Interviewer: What is the target?

Designer: It is the acid stress-induced BolA-like protein IbaG/YrbA from Gammaproteobacteria, and the binder is a nanobody.

Interviewer: The target sequence is: MSADEVKALLEQALPDTTFEVEGGGAKFSVRAIGDIFAGKRPVQRQQTIYGVLNDKIASGEIHAVTMALFTPDEWSAQEN

The starting nanobody is: EVQLVESGGGLVQAGGSLRLSCVASGIDVEESILAWYRQPPGNERDWVATIFRDKTKYADSVKGRFTVSRDNAKNTLYLQMNSLEPEDTATYYCWDIENRIWGQGTLVTVSS

Computed backbone of the complex, before any changes:
Amino acid sequence: MSADEVKALLEQALPDTTFEVEGGGAKFSVRAIGDIFAGKRPVQRQQTIYGVLNDKIASGEIHAVTMALFTPDEWSAQEN
Amino acid sequence: EVQLVESGGGLVQAGGSLRLSCVASGIDVEESILAWYRQPPGNERDWVATIFRDKTKYADSVKGRFTVSRDNAKNTLYLQMNSLEPEDTATYYCWDIENRIWGQGTLVTVSS
Repeated sequence: MSADEVKALLEQALPDTTFEVEGGGAKFSVRAIGDIFAGKRPVQRQQTIYGVLNDKIASGEIHAVTMALFTPDEWSAQEN
Repeated sequence: EVQLVESGGGLVQAGGSLRLSCVASGIDVEESILAWYRQPPGNERDWVATIFRDKTKYADSVKGRFTVSRDNAKNTLYLQMNSLEPEDTATYYCWDIENRIWGQGTLVTVSS
């Protein structure tokens, strides 16, 4: 799969969430910013991403996904 | 244990309407990221719609015809399907994105 294809799957399925995806083949890095993560622990946030990509992970088209998952407030705080 | 049970599928003429239900247990539909997917015969599952709290999102192919909603007191997700077309024929699944749980599916057949 390409990074653009992974980004499209994530963007179509999750409301009001911004994605940046890098990588290719079967290994990808995902950064996501969205209110859907508010009140959720890191494992729960990761499960949201895995839930969208489930069929591609099951098929083996995706083997590894590195994640950086923020609320908008958390993202703004990183910018000093 | 998280369970999702779809119902409401059936045979309908083109232009008709159906409402699908997804009864959930083990989760709170109000706080869950839930989606409808559909699998046309012999094809991959396609995303239809997502709901989370007050946010909804729809696939372009169903916008203006399908509406997702929920009843928090009954812990139930709904898909109202209007102006049905033969290409809407599929098994419809409710999906809990975080827990990665599918329901058993409910078959919708739209005849011309």

Numbering each chain sequentially, where is the site?

Designer: It spans the target's Glu11 to Asp16, where a helix runs into a loop, then Asp35, Ile36 and Lys40, and a helical stretch from Gln44 to Lys56. All structures and shifts in binding here are computed, with none measured.

Interviewer: The first step pairs K57S with E98Y. What do those nanobody residues touch?

Designer: Lys57, in CDR2, hydrogen-bonds to the target's Glu11 backbone and lies against Gln12 and Pro15. Glu98, in CDR3, forms a salt bridge with the target's Lys40 and a hydrogen bond with Thr48. The pair ranks lower, with no reliable binding geometry. Serine may lack reach and tyrosine may be too bulky, but their effects cannot be separated.

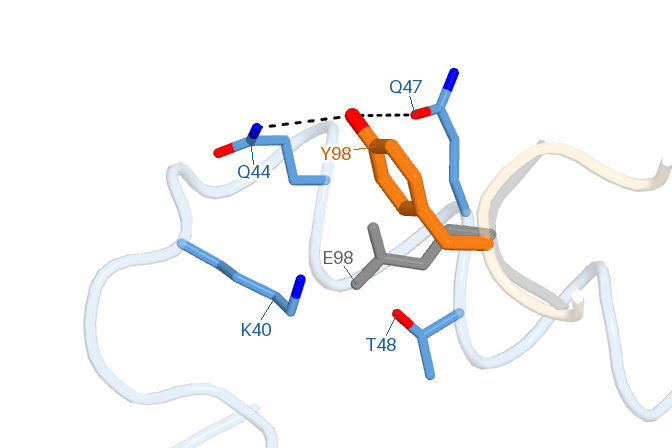
E98Y near the target's Lys40, Gln44 and Thr48, with the old side chain gray, the new one orange and target residues blue. Each close-up shows one of several predicted models, with close polar atoms joined by dashes; the text counts only contacts that most of the models share.

Interviewer: What about K57L with W95G?

Designer: Besides replacing Lys57, this removes CDR3's Trp95, which covers the target's Gly51 and Asn54 and hydrogen-bonds to the Gly51 backbone. Predicted binding is far worse, and the placement is uncertain. Neither new side chain can donate a hydrogen bond, and glycine probably leaves a cavity.

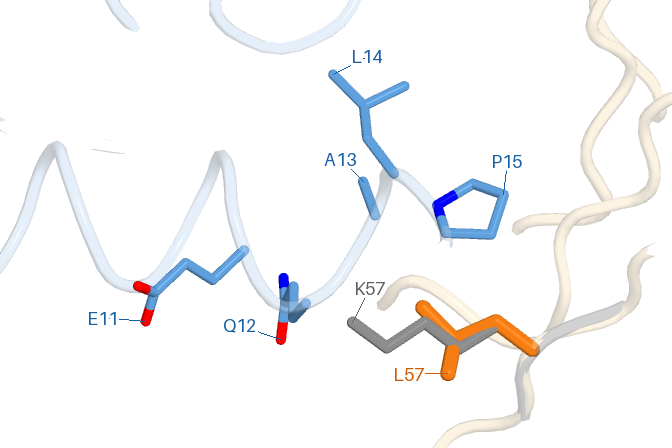
K57L, overlaid on the earlier pose, beside target residues Glu11 to Pro15.

Interviewer: And I33M?

Designer: Ile33, in CDR1, only grazes the target's Leu14, Lys40 and Thr48. Yet methionine is predicted to be severely damaging, leaving no dependable pose. Such light contacts hardly explain that; isoleucine's branched shape may support the neighboring binding loops.

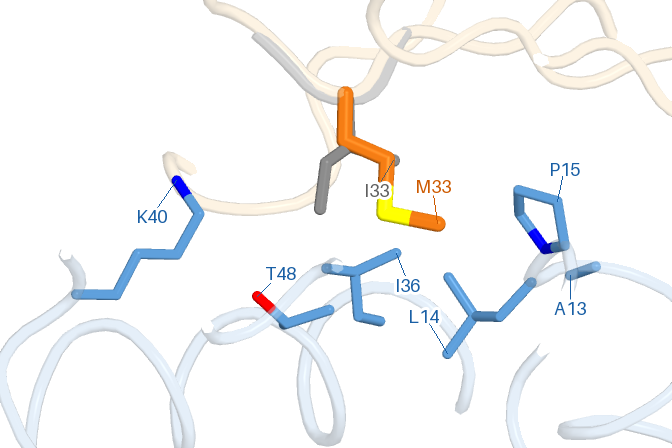
I33M, overlaid on the earlier pose, near the target's Leu14, Lys40 and Thr48.

Interviewer: How does I33L fare alongside K55N?

Designer: The nanobody's Lys55, in CDR2, rests on the target's Pro15 and forms a salt bridge with Asp16. Replacing it together with Ile33 is expected to reduce affinity sharply, and the complex is poorly defined. Asparagine lacks the charge and leucine branches differently, so either could contribute.

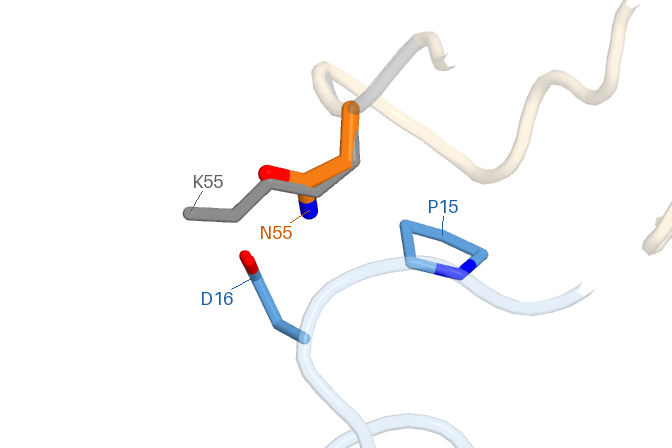
K55N, overlaid on the earlier pose, beside the target's Pro15 and Asp16.

Interviewer: What does E31D do?

Designer: Glu31, in CDR1, just brushes the target's Lys40. Shortening it is predicted to be tolerated. Aspartate has no lasting target contact, suggesting the original one matters little. Without a gain, the change is not kept.

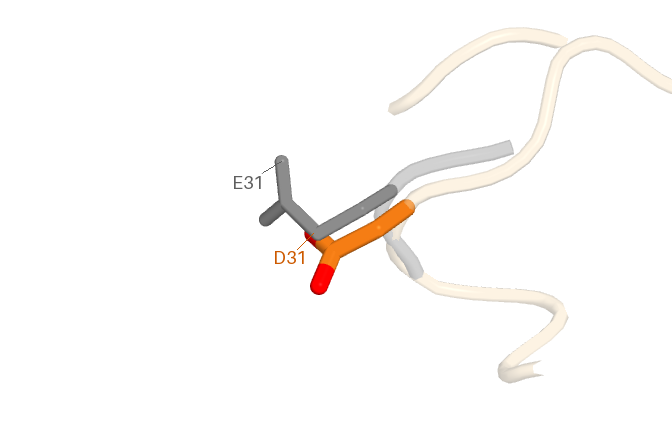
E31D, with no target residue close enough to draw.

Interviewer: Take I97V with R100F, both in CDR3.

Designer: Ile97 sits against the target's Thr48 and Gly51, and Arg100 lies along Tyr50, Gly51 and Asn54. The variant ranks much lower and has no convincing placement. A smaller residue at 97, or a rigid, uncharged ring at 100, could spoil the fit against that helix.

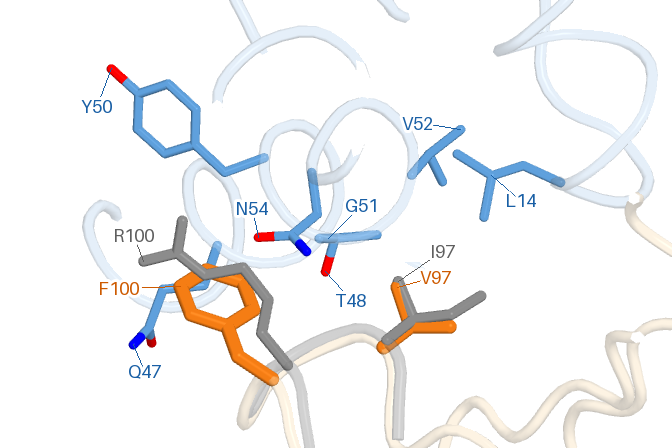
I97V and R100F near the target's Thr48, Tyr50, Gly51 and Asn54.

Interviewer: And I33V combined with F52L?

Designer: Ile33 has its glancing contacts, while Phe52, in CDR2, leans on the target's Ile36. Together the changes are predicted to diminish binding greatly, with no trustworthy pose. Both shrink hydrophobic side chains, which may leave this patch underfilled.

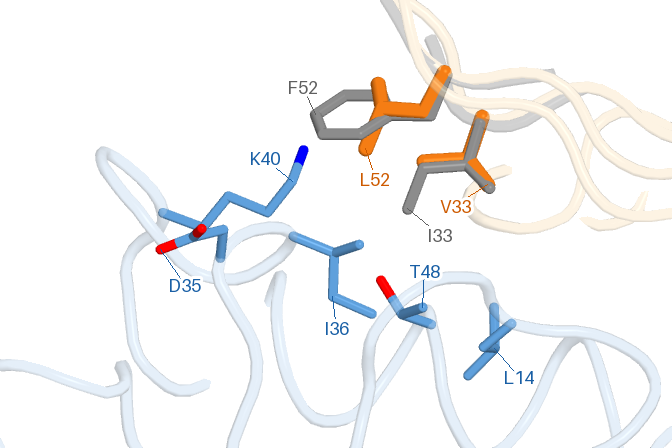
F52L and I33V near the target's Leu14, Ile36 and Lys40.

Interviewer: What happens with E98M?

Designer: It gives up the nanobody glutamate's salt bridge to Lys40 and hydrogen bond to Thr48. Expected affinity is about unchanged. Methionine nestles against the target's Lys40 and Gln44, so packing by a flexible chain may make up for the polar bonds. The baseline keeps glutamate.

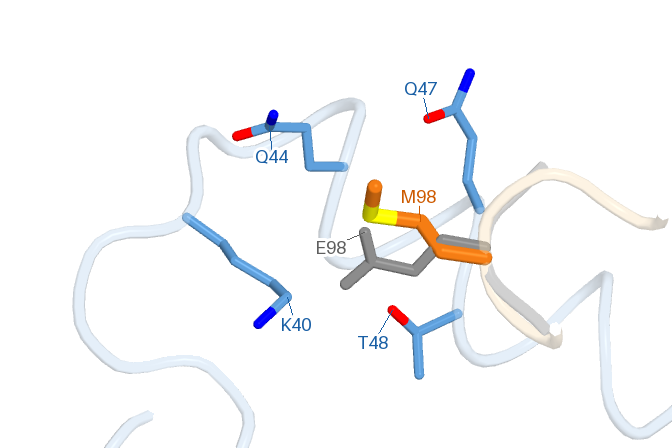
E98M near the target's Lys40, Gln44 and Thr48.

Interviewer: And D28T?

Designer: Asp28, in CDR1, has no persistent contact with the target. The variant ranks about level with the baseline and is set aside. Threonine makes no regular contact either, which probably explains the indifference.

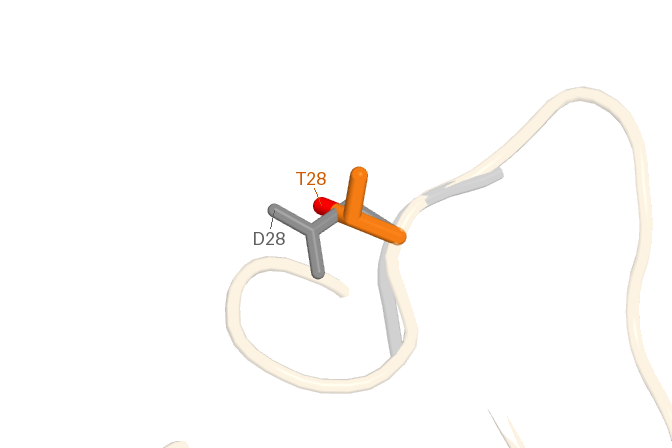
D28T, with no target residue near enough to show.

Interviewer: What of K57R?

Designer: The nanobody's lysine bonds to the Glu11 backbone and touches Gln12 and Pro15. Arginine is predicted to be tolerated, without an advantage. It keeps those contacts and adds a hydrogen bond to the target's Gln12 backbone, while the nanobody's Arg100 slips off Asn54. These effects may cancel, and lysine stays.

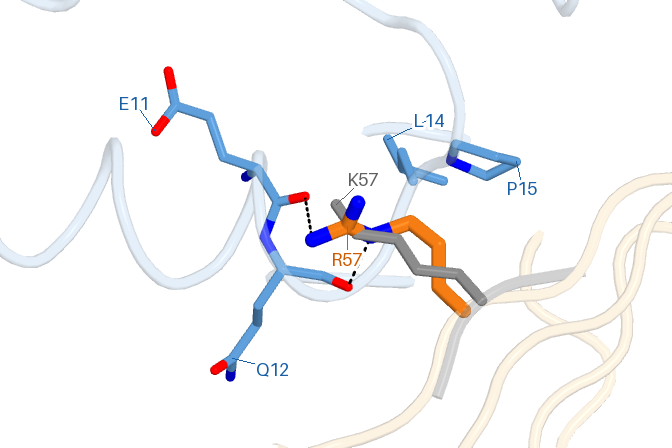
K57R beside the target's Glu11, Gln12 and Pro15.

Interviewer: How about T50V?

Designer: Thr50, in CDR2, hydrogen-bonds to the target's Ala13 backbone. With valine the nanobody is predicted to bind far worse, and its position becomes uncertain. Valine is nearly the same shape but has a methyl in place of the hydroxyl, which points to that hydrogen bond as an anchor.

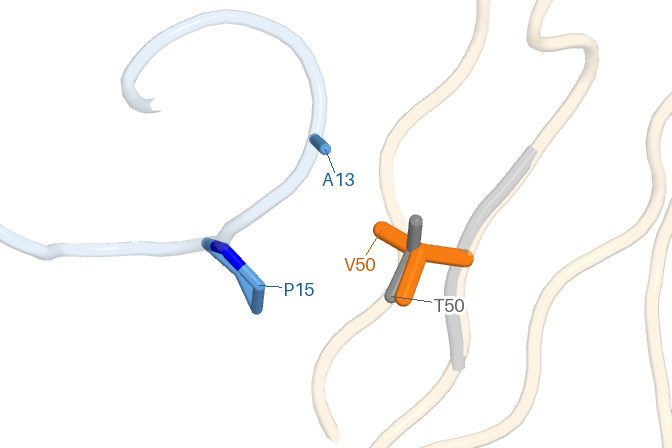
T50V, overlaid on the earlier pose, near the target's Ala13 and Pro15.

Interviewer: Suppose I33P accompanies E98M.

Designer: That replaces Ile33, at the fringe of Leu14, Lys40 and Thr48, and Glu98, bonded to the latter two. The combination is predicted to be highly damaging, without a reliable pose. Since E98M alone makes little difference, proline is the likely cause, perhaps by distorting the nanobody's backbone.

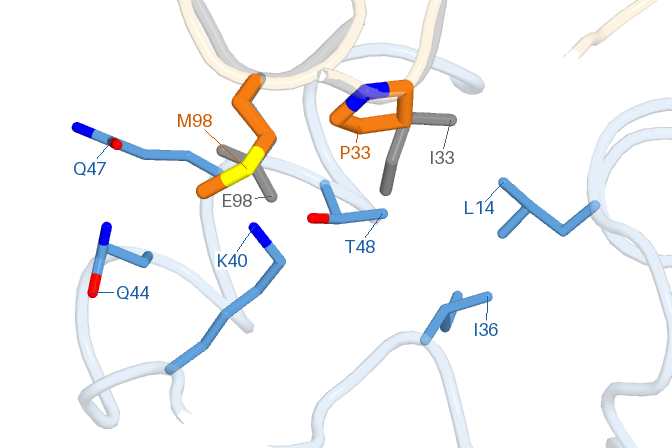
E98M and I33P, overlaid on the earlier pose, near the target's Leu14, Lys40 and Thr48.

Interviewer: And I33V by itself?

Designer: It trims a carbon from that same lightly touching isoleucine. The design ranks lower, though less drastically than when F52L comes with it. Valine still skims the target's Leu14 and Lys40 but no longer reaches Thr48. Keeping the branch apparently cannot make up for the lost volume.

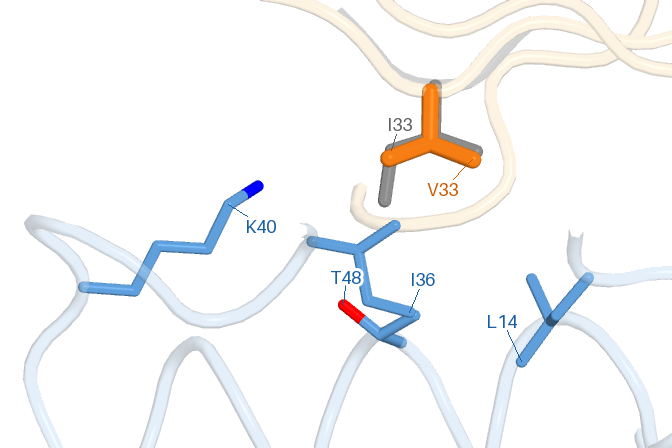
I33V near the target's Leu14, Ile36, Lys40 and Thr48.

Interviewer: What does F52W do?

Designer: It enlarges the nanobody ring that rests on the target's Ile36. This is predicted to boost binding, and it becomes the baseline. Tryptophan reaches Pro15 and Asp35 as well as Ile36. Meanwhile the nanobody's Thr50 settles against Ala13, and Lys57 gains a hydrogen bond to the Gln12 backbone. The broader ring probably fills spare room and seats CDR2 more snugly.

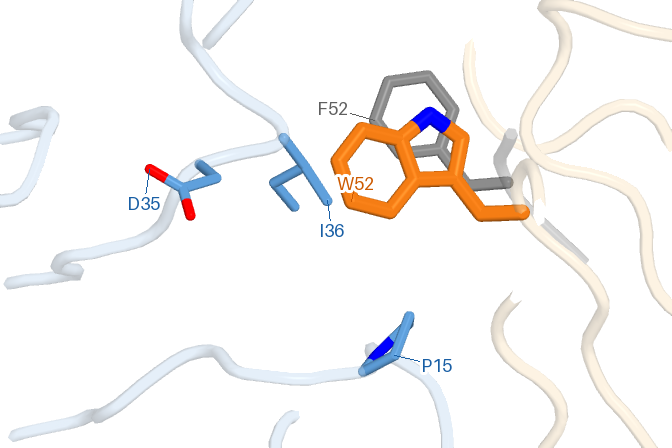
F52W beside the target's Pro15, Asp35 and Ile36.

Interviewer: From that baseline, what about K55Y?

Designer: The nanobody's lysine lies on Pro15 and pairs with Asp16. Tyrosine is expected to reduce affinity. It still touches both target residues, but the salt bridge goes, as does Lys57's bond to Gln12. Packing alone seems a poor substitute for a positive charge here.

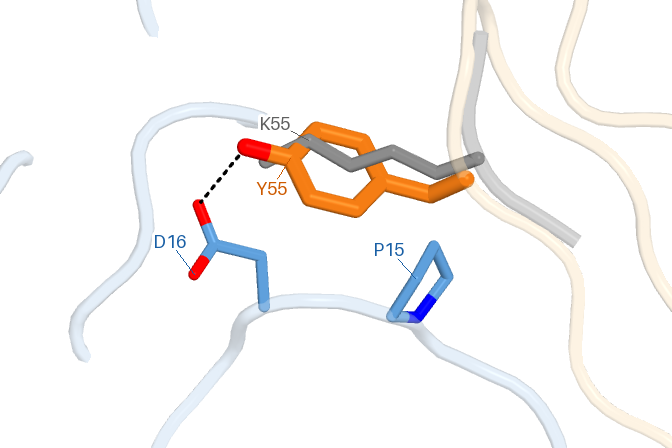
K55Y beside the target's Pro15 and Asp16.

Interviewer: And E98H?

Designer: Glu98 again surrenders its bonds to the target's Lys40 and Thr48, and the design ranks far lower. Histidine touches only Gln44. Methionine also lacks the charge but stays against Lys40, so the trouble may be that a short, rigid ring preserves neither the bonds nor that packing.

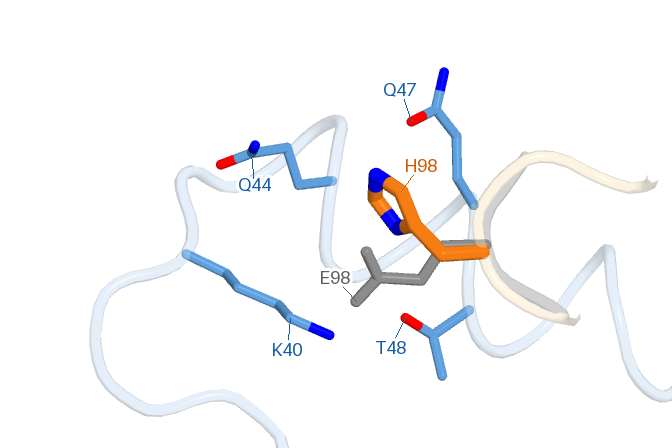
E98H near the target's Lys40, Gln44 and Thr48.

Interviewer: How does D28T fare with W95Y?

Designer: Asp28 is away from the interface, while Trp95 covers the target's Gly51 and Asn54 and bonds to the Gly51 backbone. The pair is predicted to be advantageous, and both changes join the baseline. Tyrosine keeps the bond and packing at Gly51 but lets go of Asn54, and the nanobody's Thr50 packs less closely on Ala13. Thr28 remains out of contact. D28T alone is neutral on the earlier baseline, so tyrosine is the likelier source, although the contacts do not explain the gain.

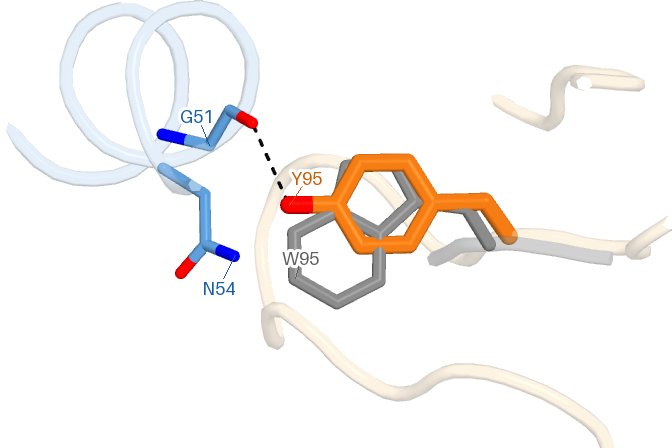
W95Y beside the target's Gly51 and Asn54.

Interviewer: What about I97F?

Designer: The nanobody's Ile97 fits against Thr48 and Gly51. With phenylalanine it is predicted to bind worse. The ring leaves Thr48 and meets the target's Ala13, Leu14, Gly51 and Val52, while the nanobody's Glu98 picks up Gln44 and Ile33 presses on Ile36. The added contacts do not account for the loss, though the bulk may shift the interface unfavorably.

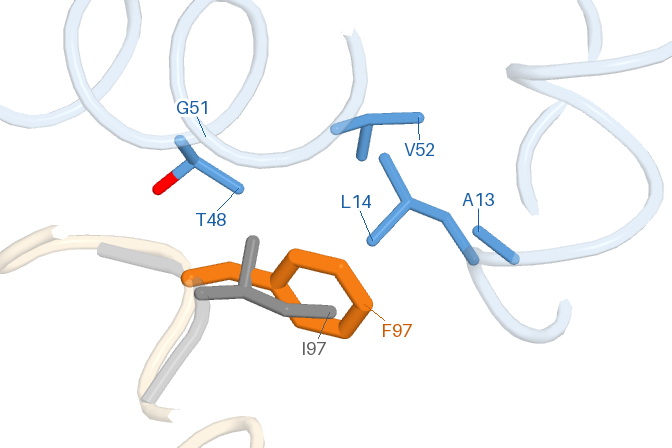
I97F among the target's Ala13, Leu14, Thr48, Gly51 and Val52.

Interviewer: And I33S?

Designer: In this baseline, Ile33 lightly touches the target's Leu14, Ile36, Lys40 and Thr48. Serine is predicted to diminish binding heavily. It retains only faint contact with Ile36 and Lys40. With methionine and valine also ranking lower, the position seems to need isoleucine's particular size and shape.

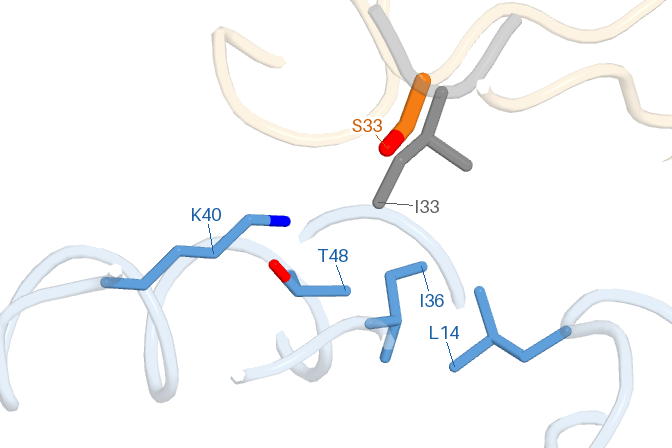
I33S near the target's Leu14, Ile36, Lys40 and Thr48.

Interviewer: Which design comes out best overall?

Designer: The one carrying D28T, F52W and W95Y. It ranks far higher than the start, and its interface is predicted with confidence. Its sequence is: EVQLVESGGGLVQAGGSLRLSCVASGITVEESILAWYRQPPGNERDWVATIWRDKTKYADSVKGRFTVSRDNAKNTLYLQMNSLEPEDTATYYCYDIENRIWGQGTLVTVSS

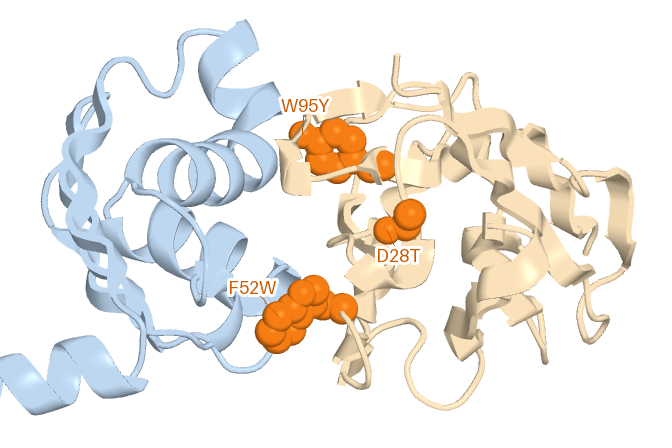
The final complex, with the target pale blue, the nanobody pale orange and the side chains that differ from the start as orange spheres.

Interviewer: So what does this target want from a binder?

Designer: The predictions favor hydrogen bonds to its backbone, well-fitted packing and complementary charge. In CDR2, that means a hydroxyl at 50 for the target's Ala13, tryptophan at 52 over Asp35 and Ile36, a positive residue at 55 for Asp16, and lysine or arginine at 57 for the Glu11 backbone. In CDR3, they favor tyrosine at 95 and isoleucine at 97 against the target's Gly51, with glutamate or methionine at 98 reaching Lys40.

The nanobody's Arg100 also lines that helix. In its framework, Glu44 and Arg45 pair with the target's Lys56 and Asp55, and Trp47 covers Gln12 and Ala13, though none of these four is varied alone.

Nanobody positions 28 and 31 look permissive. The predictions argue against losing the hydroxyl at 50, placing the rings tried at 55, 97 or 98, and replacing Ile33, however slight its contacts appear.